Interviewer: How does a binder grip a mostly helical surface where acidic side chains are interspersed with greasy patches and a few arginines? Covering a charge costs it its water, so something has to pay. The target is a DNA binding protein from an unclassified Caudoviricetes virus, possibly just one domain of it, and the binder is a nanobody, with both chains numbered sequentially.

Target sequence: MSEQTPYPQNRRLADARDDILTVHEFLDWCESQDIVLATPDDRDRLVKISEDTVTLVERSFGIDSAAVEAERRAMLESLRRPA

Starting nanobody: EVQLVESGGGLVQPGGSLRLSCAASGSTSNTIYKAWYRQAPGKGRELVAGIYRSGYLDYADSVKGRFTISRDNAKNTLYLQMNSLRPEDTAVYYCAFKIVDSSSTRPELYWGQGTLVTVSS

In silico complex, binder last:
Amino acid sequence: MSEQTPYPQNRRLADARDDILTVHEFLDWCESQDIVLATPDDRDRLVKISEDTVTLVERSFGIDSAAVEAERRAMLESLRRPA
Amino acid sequence: EVQLVESGGGLVQPGGSLRLSCAASGSTSNTIYKAWYRQAPGKGRELVAGIYRSGYLDYADSVKGRFTISRDNAKNTLYLQMNSLRPEDTAVYYCAFKIVDSSSTRPELYWGQGTLVTVSS
């Protein structure tokens, strides 16, 4: 999505919301089936990822949670002091 | 704030039926999974039935064919129809919603306070 003036990270999150829900729904189902995410080690043996799946999903959608939070704080501050 | 309130529990004879309801309020539009859990005295909490956002249904083996989970999205309400009840179904039943809040990317599980179901002759 093209960058707009304020709050681009929150815009990205909002635009991807339905896709993020679908991915989390799938990952939750995987957990219920004892299916895990793994990557090969240096000997091509599969090792369960150590990364939090929430962090993984955010990276795949180009979402930085710290930036999202900072933007939200800026939104709230702009409402407190309008004049 | 998300609030879940269960109702419909009570005392019933073996072979009887009950219908549980879970009324949800607050920001629930980003719910990916809705479920009923139960906890019998001295045991851990266990999944009874769940429904994914897609409509996929998940039942514990012990309740298949006897219990039916359903939802009314317009009323923001989850139901559990319990037929052919047995003494081993005696437990506190909890409603749970897994929600990805619009301000977050992390799914979080929200619980009601529970409703008691007692199946006794």

Designer: Every structure and binding effect here is inferred by computation, and none is observed. Each round makes its swaps in the working design, the best nanobody so far, and is compared with it.

Interviewer: We begin with Y52F and P107V. In CDR2, Y52 lies against target E25, D28 and W29 and hydrogen-bonds to D28. In CDR3, P107 rests on target H24.

Designer: The variant is expected to be a weaker binder. It has no reliable placement on the target, so there are no new contacts to read and no way to divide the blame.

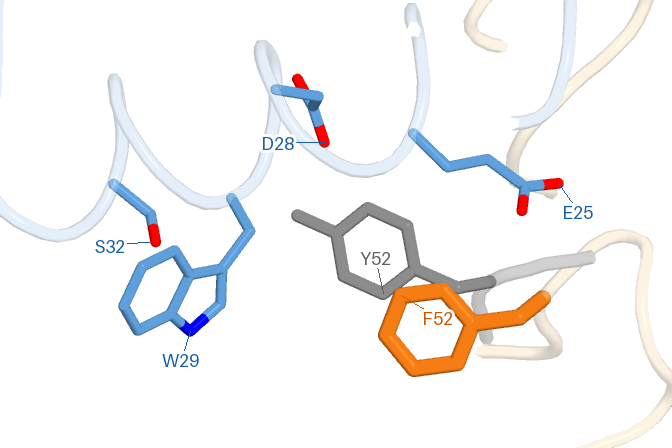
Y52F near target E25, D28, W29 and S32, with the old side chain gray, the new one orange and the target's residues blue. Dashes in these pictures mark polar contacts in a single prediction; a bond that most other predictions lack is treated as absent in the text.

Interviewer: What about Y52V with P107L, replacing those same two contact residues?

Designer: That pair is far inferior by the score, and its position on the target is again uncertain. Both rounds remove a tyrosine and a proline together, so either loss could matter. We keep the starting design.

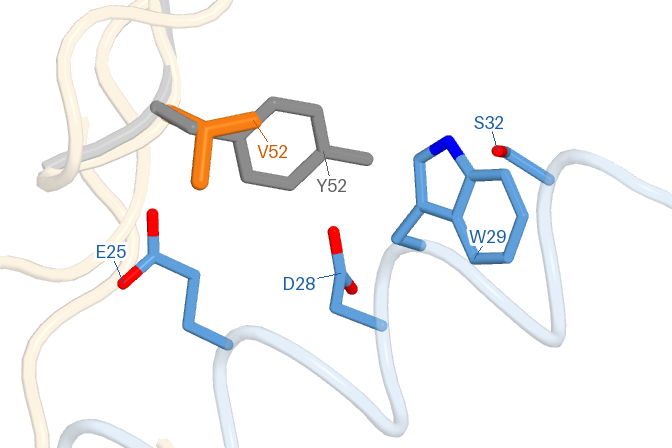
Y52V, laid onto the earlier pose, near target E25, D28, W29 and S32.

Interviewer: Next are Y33S and R106W. Y33, in CDR1, only grazes target D28, while R106, in CDR3, forms a salt bridge with target D52 and leans on V54.

Designer: Predicted binding is about the same. The nanobody shifts, putting the tryptophan against target D52 and T53, while the serine still grazes D28. Hydrogen bonds appear at target R17 and vanish at H24 and E58, perhaps an even trade. Neither swap is kept.

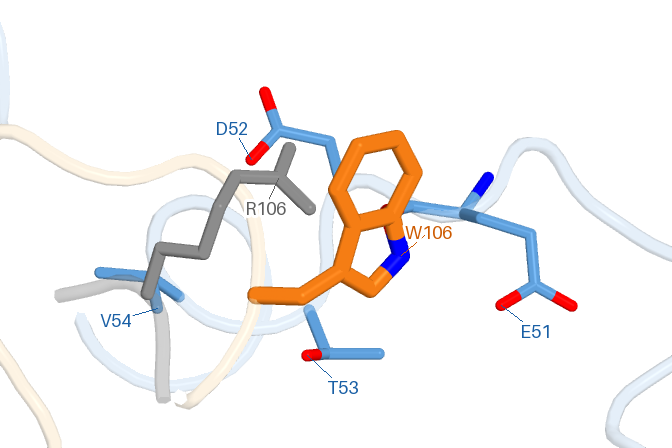
R106W near target E51, D52, T53 and V54, with the old binder laid onto the new pose.

Interviewer: And R106K alone, which keeps the positive charge beside target D52 and V54?

Designer: It is level by the score, so arginine stays. Lysine still touches V54 but loses the salt bridge, suggesting that this ion pair contributes little.

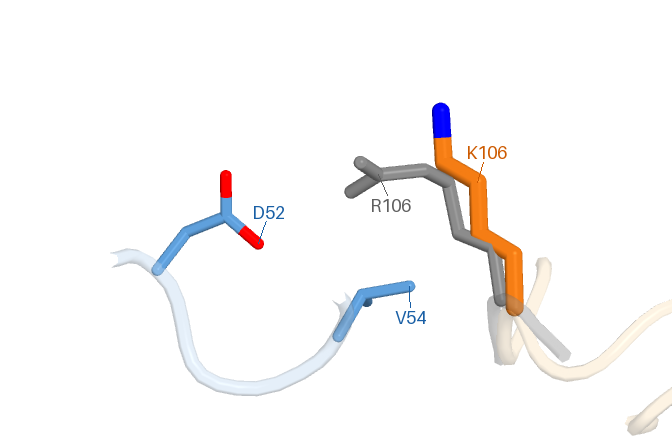
R106K beside target D52 and V54.

Interviewer: Now R53M, in CDR2. The arginine touches target L21, hydrogen-bonds to T22, and holds E25 through a salt bridge and a backbone hydrogen bond.

Designer: Expect a binder of similar strength. Methionine lies along L21, T22 and E25, and the pose shifts so that binder T105 makes backbone bonds with target T53 and V54. These may offset the lost polar contacts. The working design is unchanged.

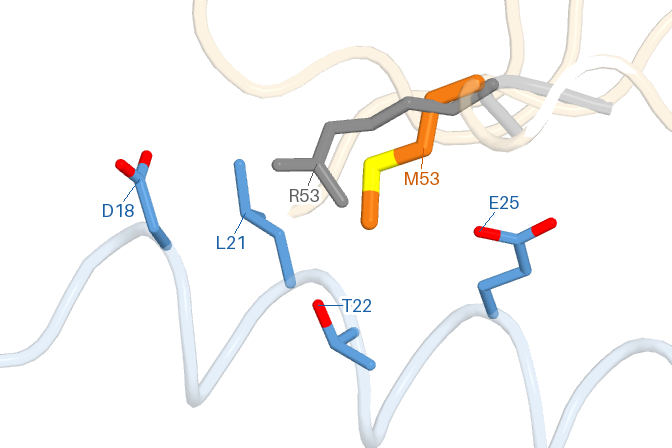
R53M among target D18, L21, T22 and E25.

Interviewer: D101P changes a CDR3 residue with no steady hold on the target. What happens?

Designer: It is expected to be a stronger binder and becomes the working design. Proline makes no steady contact either, and the one addition, binder T105 against target I63, hardly explains the gain. Proline may stiffen the loop in a useful shape, or removing a negative charge may help near an acidic surface.

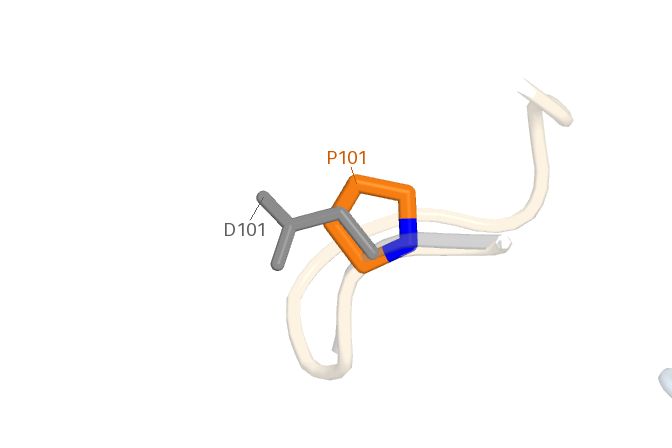
D101P, with no target residue close enough to be drawn.

Interviewer: Then comes T105R. This CDR3 threonine touches target E58 and I63, hydrogen-bonds to E58, and has a backbone hydrogen bond with H24.

Designer: The result is far superior by the score, and we carry it forward. Arginine stretches along target L13, E58 and V68 and forms salt bridges with both E58 and E69. Its hydrocarbon stem probably suits the greasy residues while its charged tip satisfies the acids, apparently outweighing the like charge of nearby target R72.

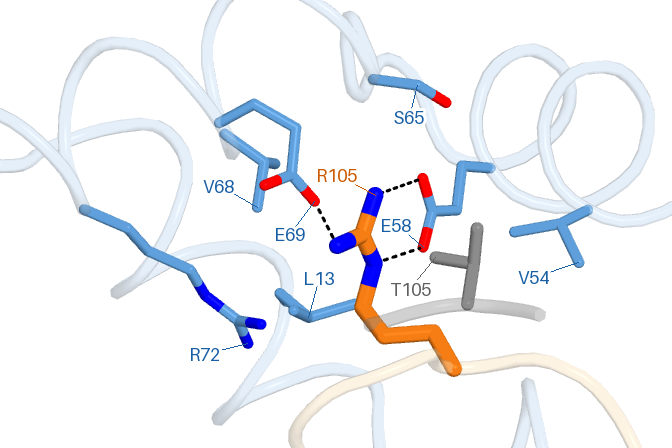
T105R among target L13, V54, E58, S65, V68, E69 and R72.

Interviewer: What of S29T in CDR1, where the serine now has a backbone hydrogen bond with target R17?

Designer: No real change in binding is expected, and serine stays. Threonine keeps the same bond, which presumably has little use for an extra methyl group.

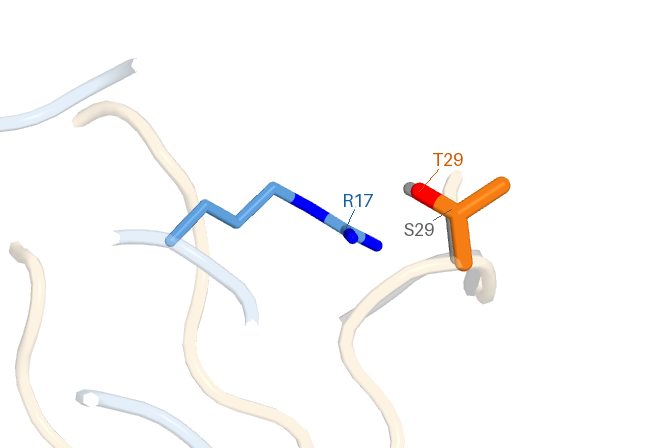
S29T beside target R17.

Interviewer: I32Y puts a larger side chain in CDR1, where isoleucine sits against target L21, H24 and E25.

Designer: The two tie by the score, so we keep isoleucine. Tyrosine retains those contacts and adds a hydrogen bond to target D28, but neighboring binder residues lose contacts with L21, E25 and W29. The gains and losses may cancel.

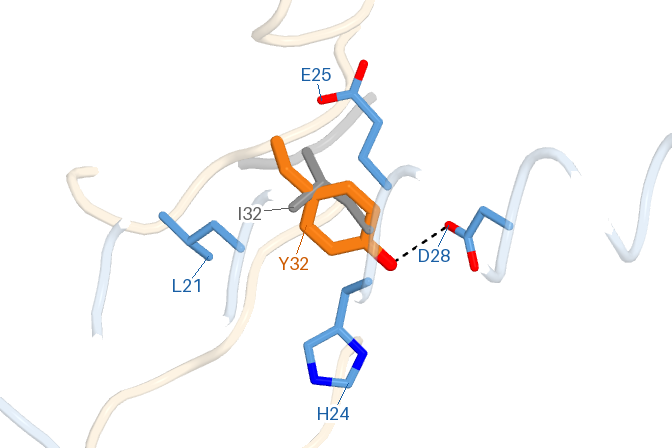
I32Y against target L21, H24, E25 and D28.

Interviewer: Take R105G with P107A. The arginine bridges target E58 and E69, and the proline rests on target H24.

Designer: This is expected to be a much weaker binder, and it is set aside. Glycine makes backbone hydrogen bonds with target D52, T53 and V54, while alanine has no lasting contact. Losing both the salt bridges and the proline ring is the likely cost, though this round cannot separate them.

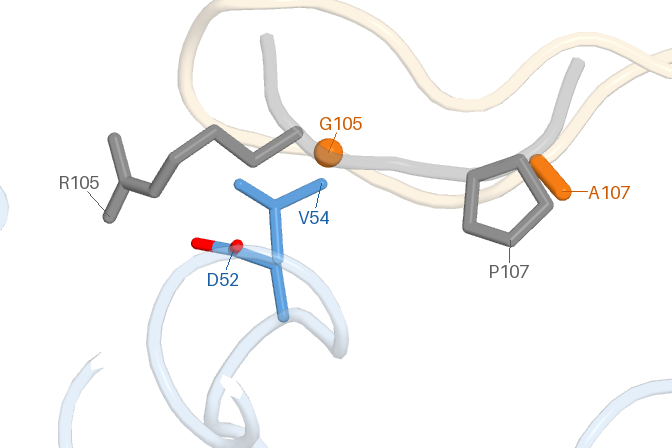
R105G and P107A near target D52 and V54, with the old binder laid onto the new pose.

Interviewer: How does S103I fare? That CDR3 serine has a backbone hydrogen bond with target R72.

Designer: By the score it is neither superior nor inferior, and it is not adopted. Isoleucine preserves the bond and adds nothing, so the backbone seems to do the work here.

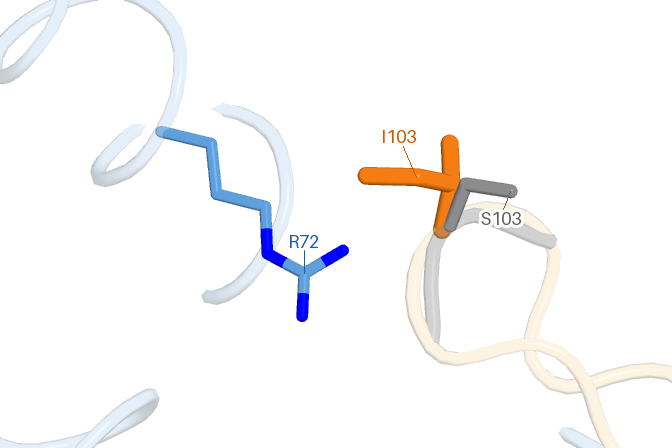
S103I beside target R72.

Interviewer: And Y33F, at the tyrosine that just brushes target D28?

Designer: It should bind about as well, by prediction. Phenylalanine brushes D28 too, suggesting that the hydroxyl matters little at this fringe position. Tyrosine remains.

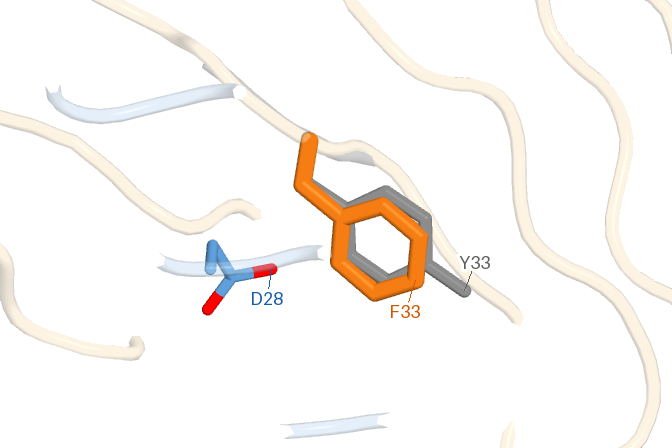
Y33F near target D28.

Interviewer: R105I places a branched hydrocarbon where arginine touches target L13 and V68 and pairs with E58 and E69.

Designer: It is far inferior by the score, so arginine stays. Isoleucine finds plenty of greasy company in target L13, I20, V57 and I63, but both salt bridges go, as do backbone bonds from binder S102 and S103 to target R72. Hydrophobic contact apparently cannot replace a long, positively charged side chain here.

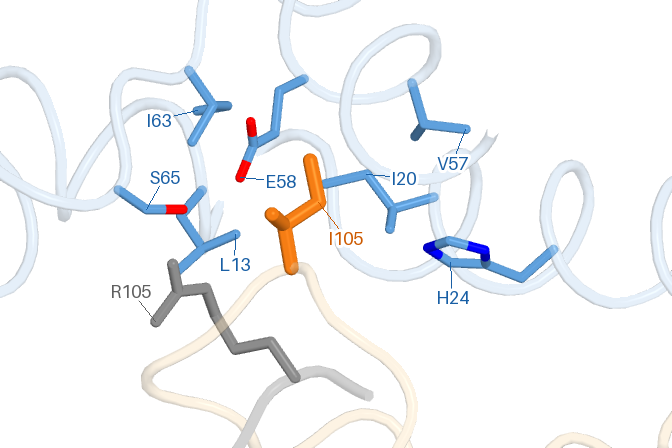
R105I among target L13, I20, H24, V57, E58, I63 and S65.

Interviewer: What does P107G do by itself, at the proline lying on target H24?

Designer: We expect a much weaker binder, with no dependable pose, and keep the proline. Its ring probably both covers H24 and restrains CDR3, whereas glycine offers no side chain and much more freedom. Losing proline may also have hurt the earlier pairs containing valine, leucine or alanine here.

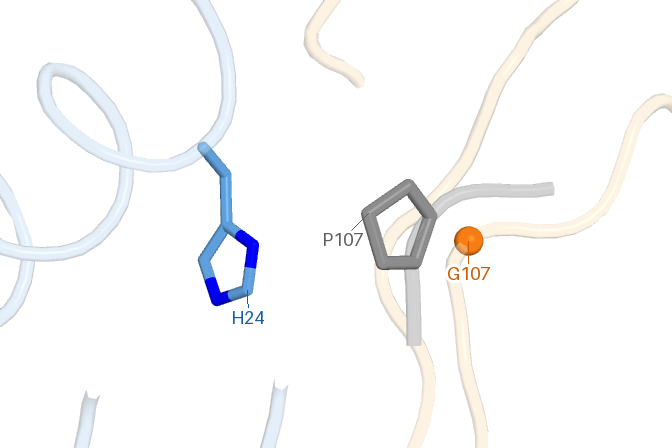
P107G beside target H24.

Interviewer: Now N30G with Y52G. In CDR1, N30 hydrogen-bonds to target R17 and touches L21. Y52 currently lies against target E25 and W29.

Designer: The pair is superior by the score and joins the working design. Both glycines only skim the target, but binder Y56 regains contact with target W29 and adds E25, and binder V100 gains a backbone hydrogen bond with target R17. Removing bulk may let those neighbors settle in, though neither swap can be credited alone. The tyrosine at 52 evidently can be spared in this setting.

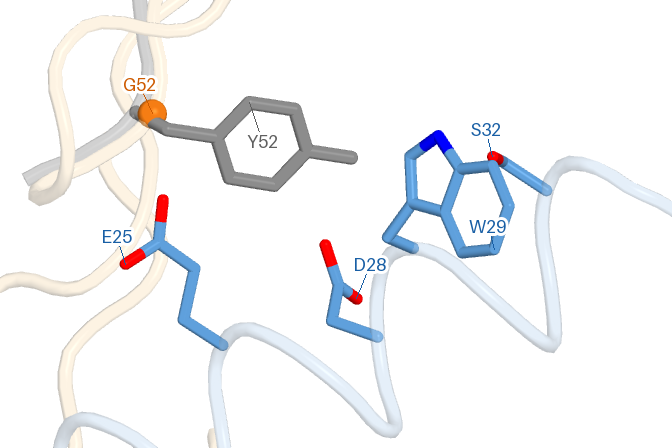
Y52G near target E25, D28, W29 and S32.

Interviewer: R53E reverses a charge. The arginine now forms a salt bridge with target D18, touches L21, hydrogen-bonds to T22, and has a backbone bond with E25.

Designer: Expected binding is essentially unchanged, and we stay with arginine. Glutamate retains only the backbone bond. The contacts don't explain why so much can go, but together with the methionine result, this suggests a tolerant position.

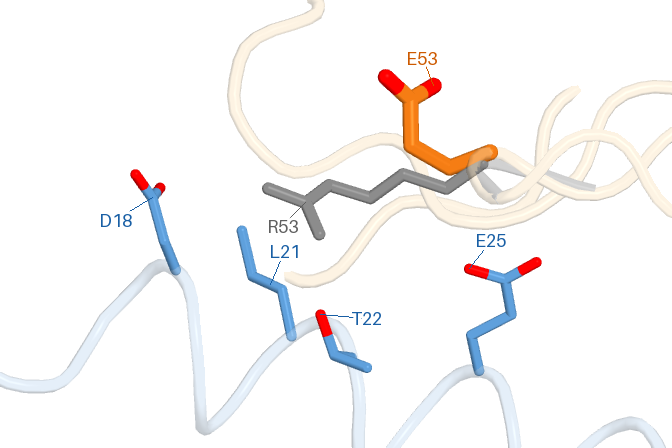
R53E among target D18, L21, T22 and E25.

Interviewer: Consider V100D in CDR3. Valine sits on target L21 and H24, with a backbone hydrogen bond to R17.

Designer: That is expected to be a far weaker binder, so valine stays. Aspartate keeps the backbone bond and gains a salt bridge with R17, but loses H24 and presses its charge against L21. Stripping water from a carboxylate beside leucine probably costs more than the ion pair returns.

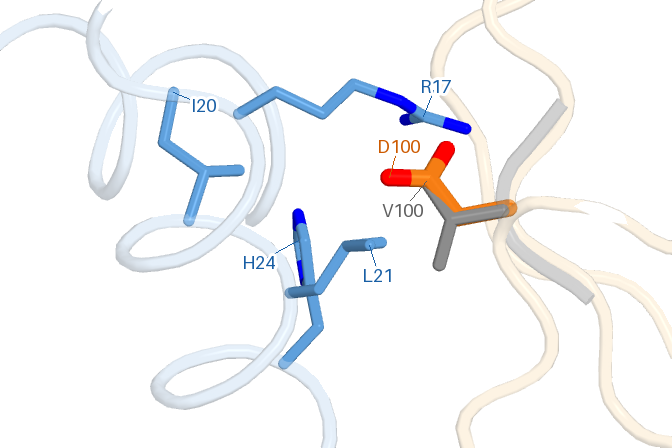
V100D among target R17, I20, L21 and H24.

Interviewer: And K98Q? This CDR3 lysine lies against target D28 and forms a salt bridge with it.

Designer: By the score it is greatly inferior, and it is dropped. The variant cannot be placed on the target with confidence. Glutamine is polar but neutral, so the likely reason is that D28 loses its charged partner.

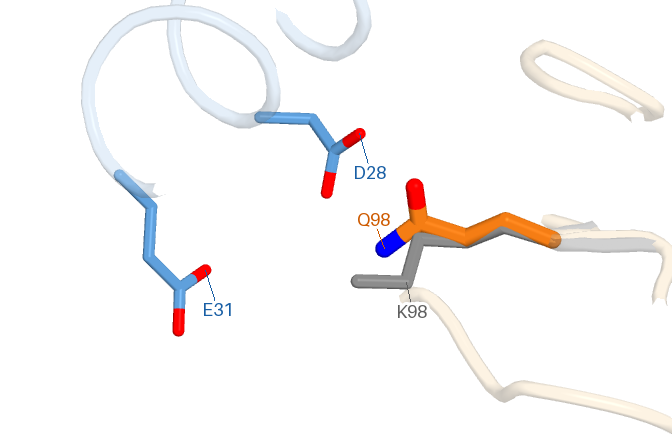
K98Q, laid onto the earlier pose, near target D28 and E31.

Interviewer: Which design comes out best overall?

Designer: The one carrying N30G, Y52G, D101P and T105R. It has a confidently modelled interface and is expected to be a much stronger binder than the start.

Final nanobody: EVQLVESGGGLVQPGGSLRLSCAASGSTSGTIYKAWYRQAPGKGRELVAGIGRSGYLDYADSVKGRFTISRDNAKNTLYLQMNSLRPEDTAVYYCAFKIVPSSSRRPELYWGQGTLVTVSS

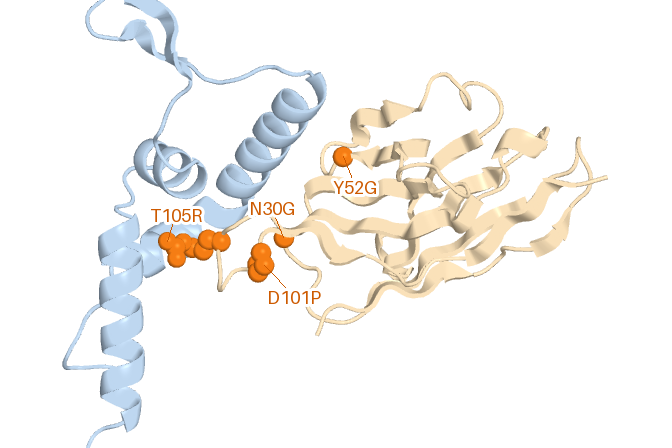
The whole final complex, with the target pale blue, the binder pale orange and the side chains that differ from the start as orange spheres.

Interviewer: So what does this target want from a binder?

Designer: The predictions favor positive charge at two CDR3 positions: K98 against target D28, and R105 reaching past target L13 and V68 to E58 and E69. They favor nonpolar cover for target L21 and H24, supplied by binder V100, P107 and I32, although position 32 also accepts tyrosine. Proline is preferred at binder 101, and glycines at 30 and 52, tested as a pair, go with binder Y56 lying on target W29.

Binder positions 29, 33, 53, 103 and 106 tolerate the swaps tried, so a modelled salt bridge is not always an important one. The predictions argue against neutralizing K98 or R105, replacing P107, or putting an acid at binder 100 beside target L21, even when it finds an arginine to pair with.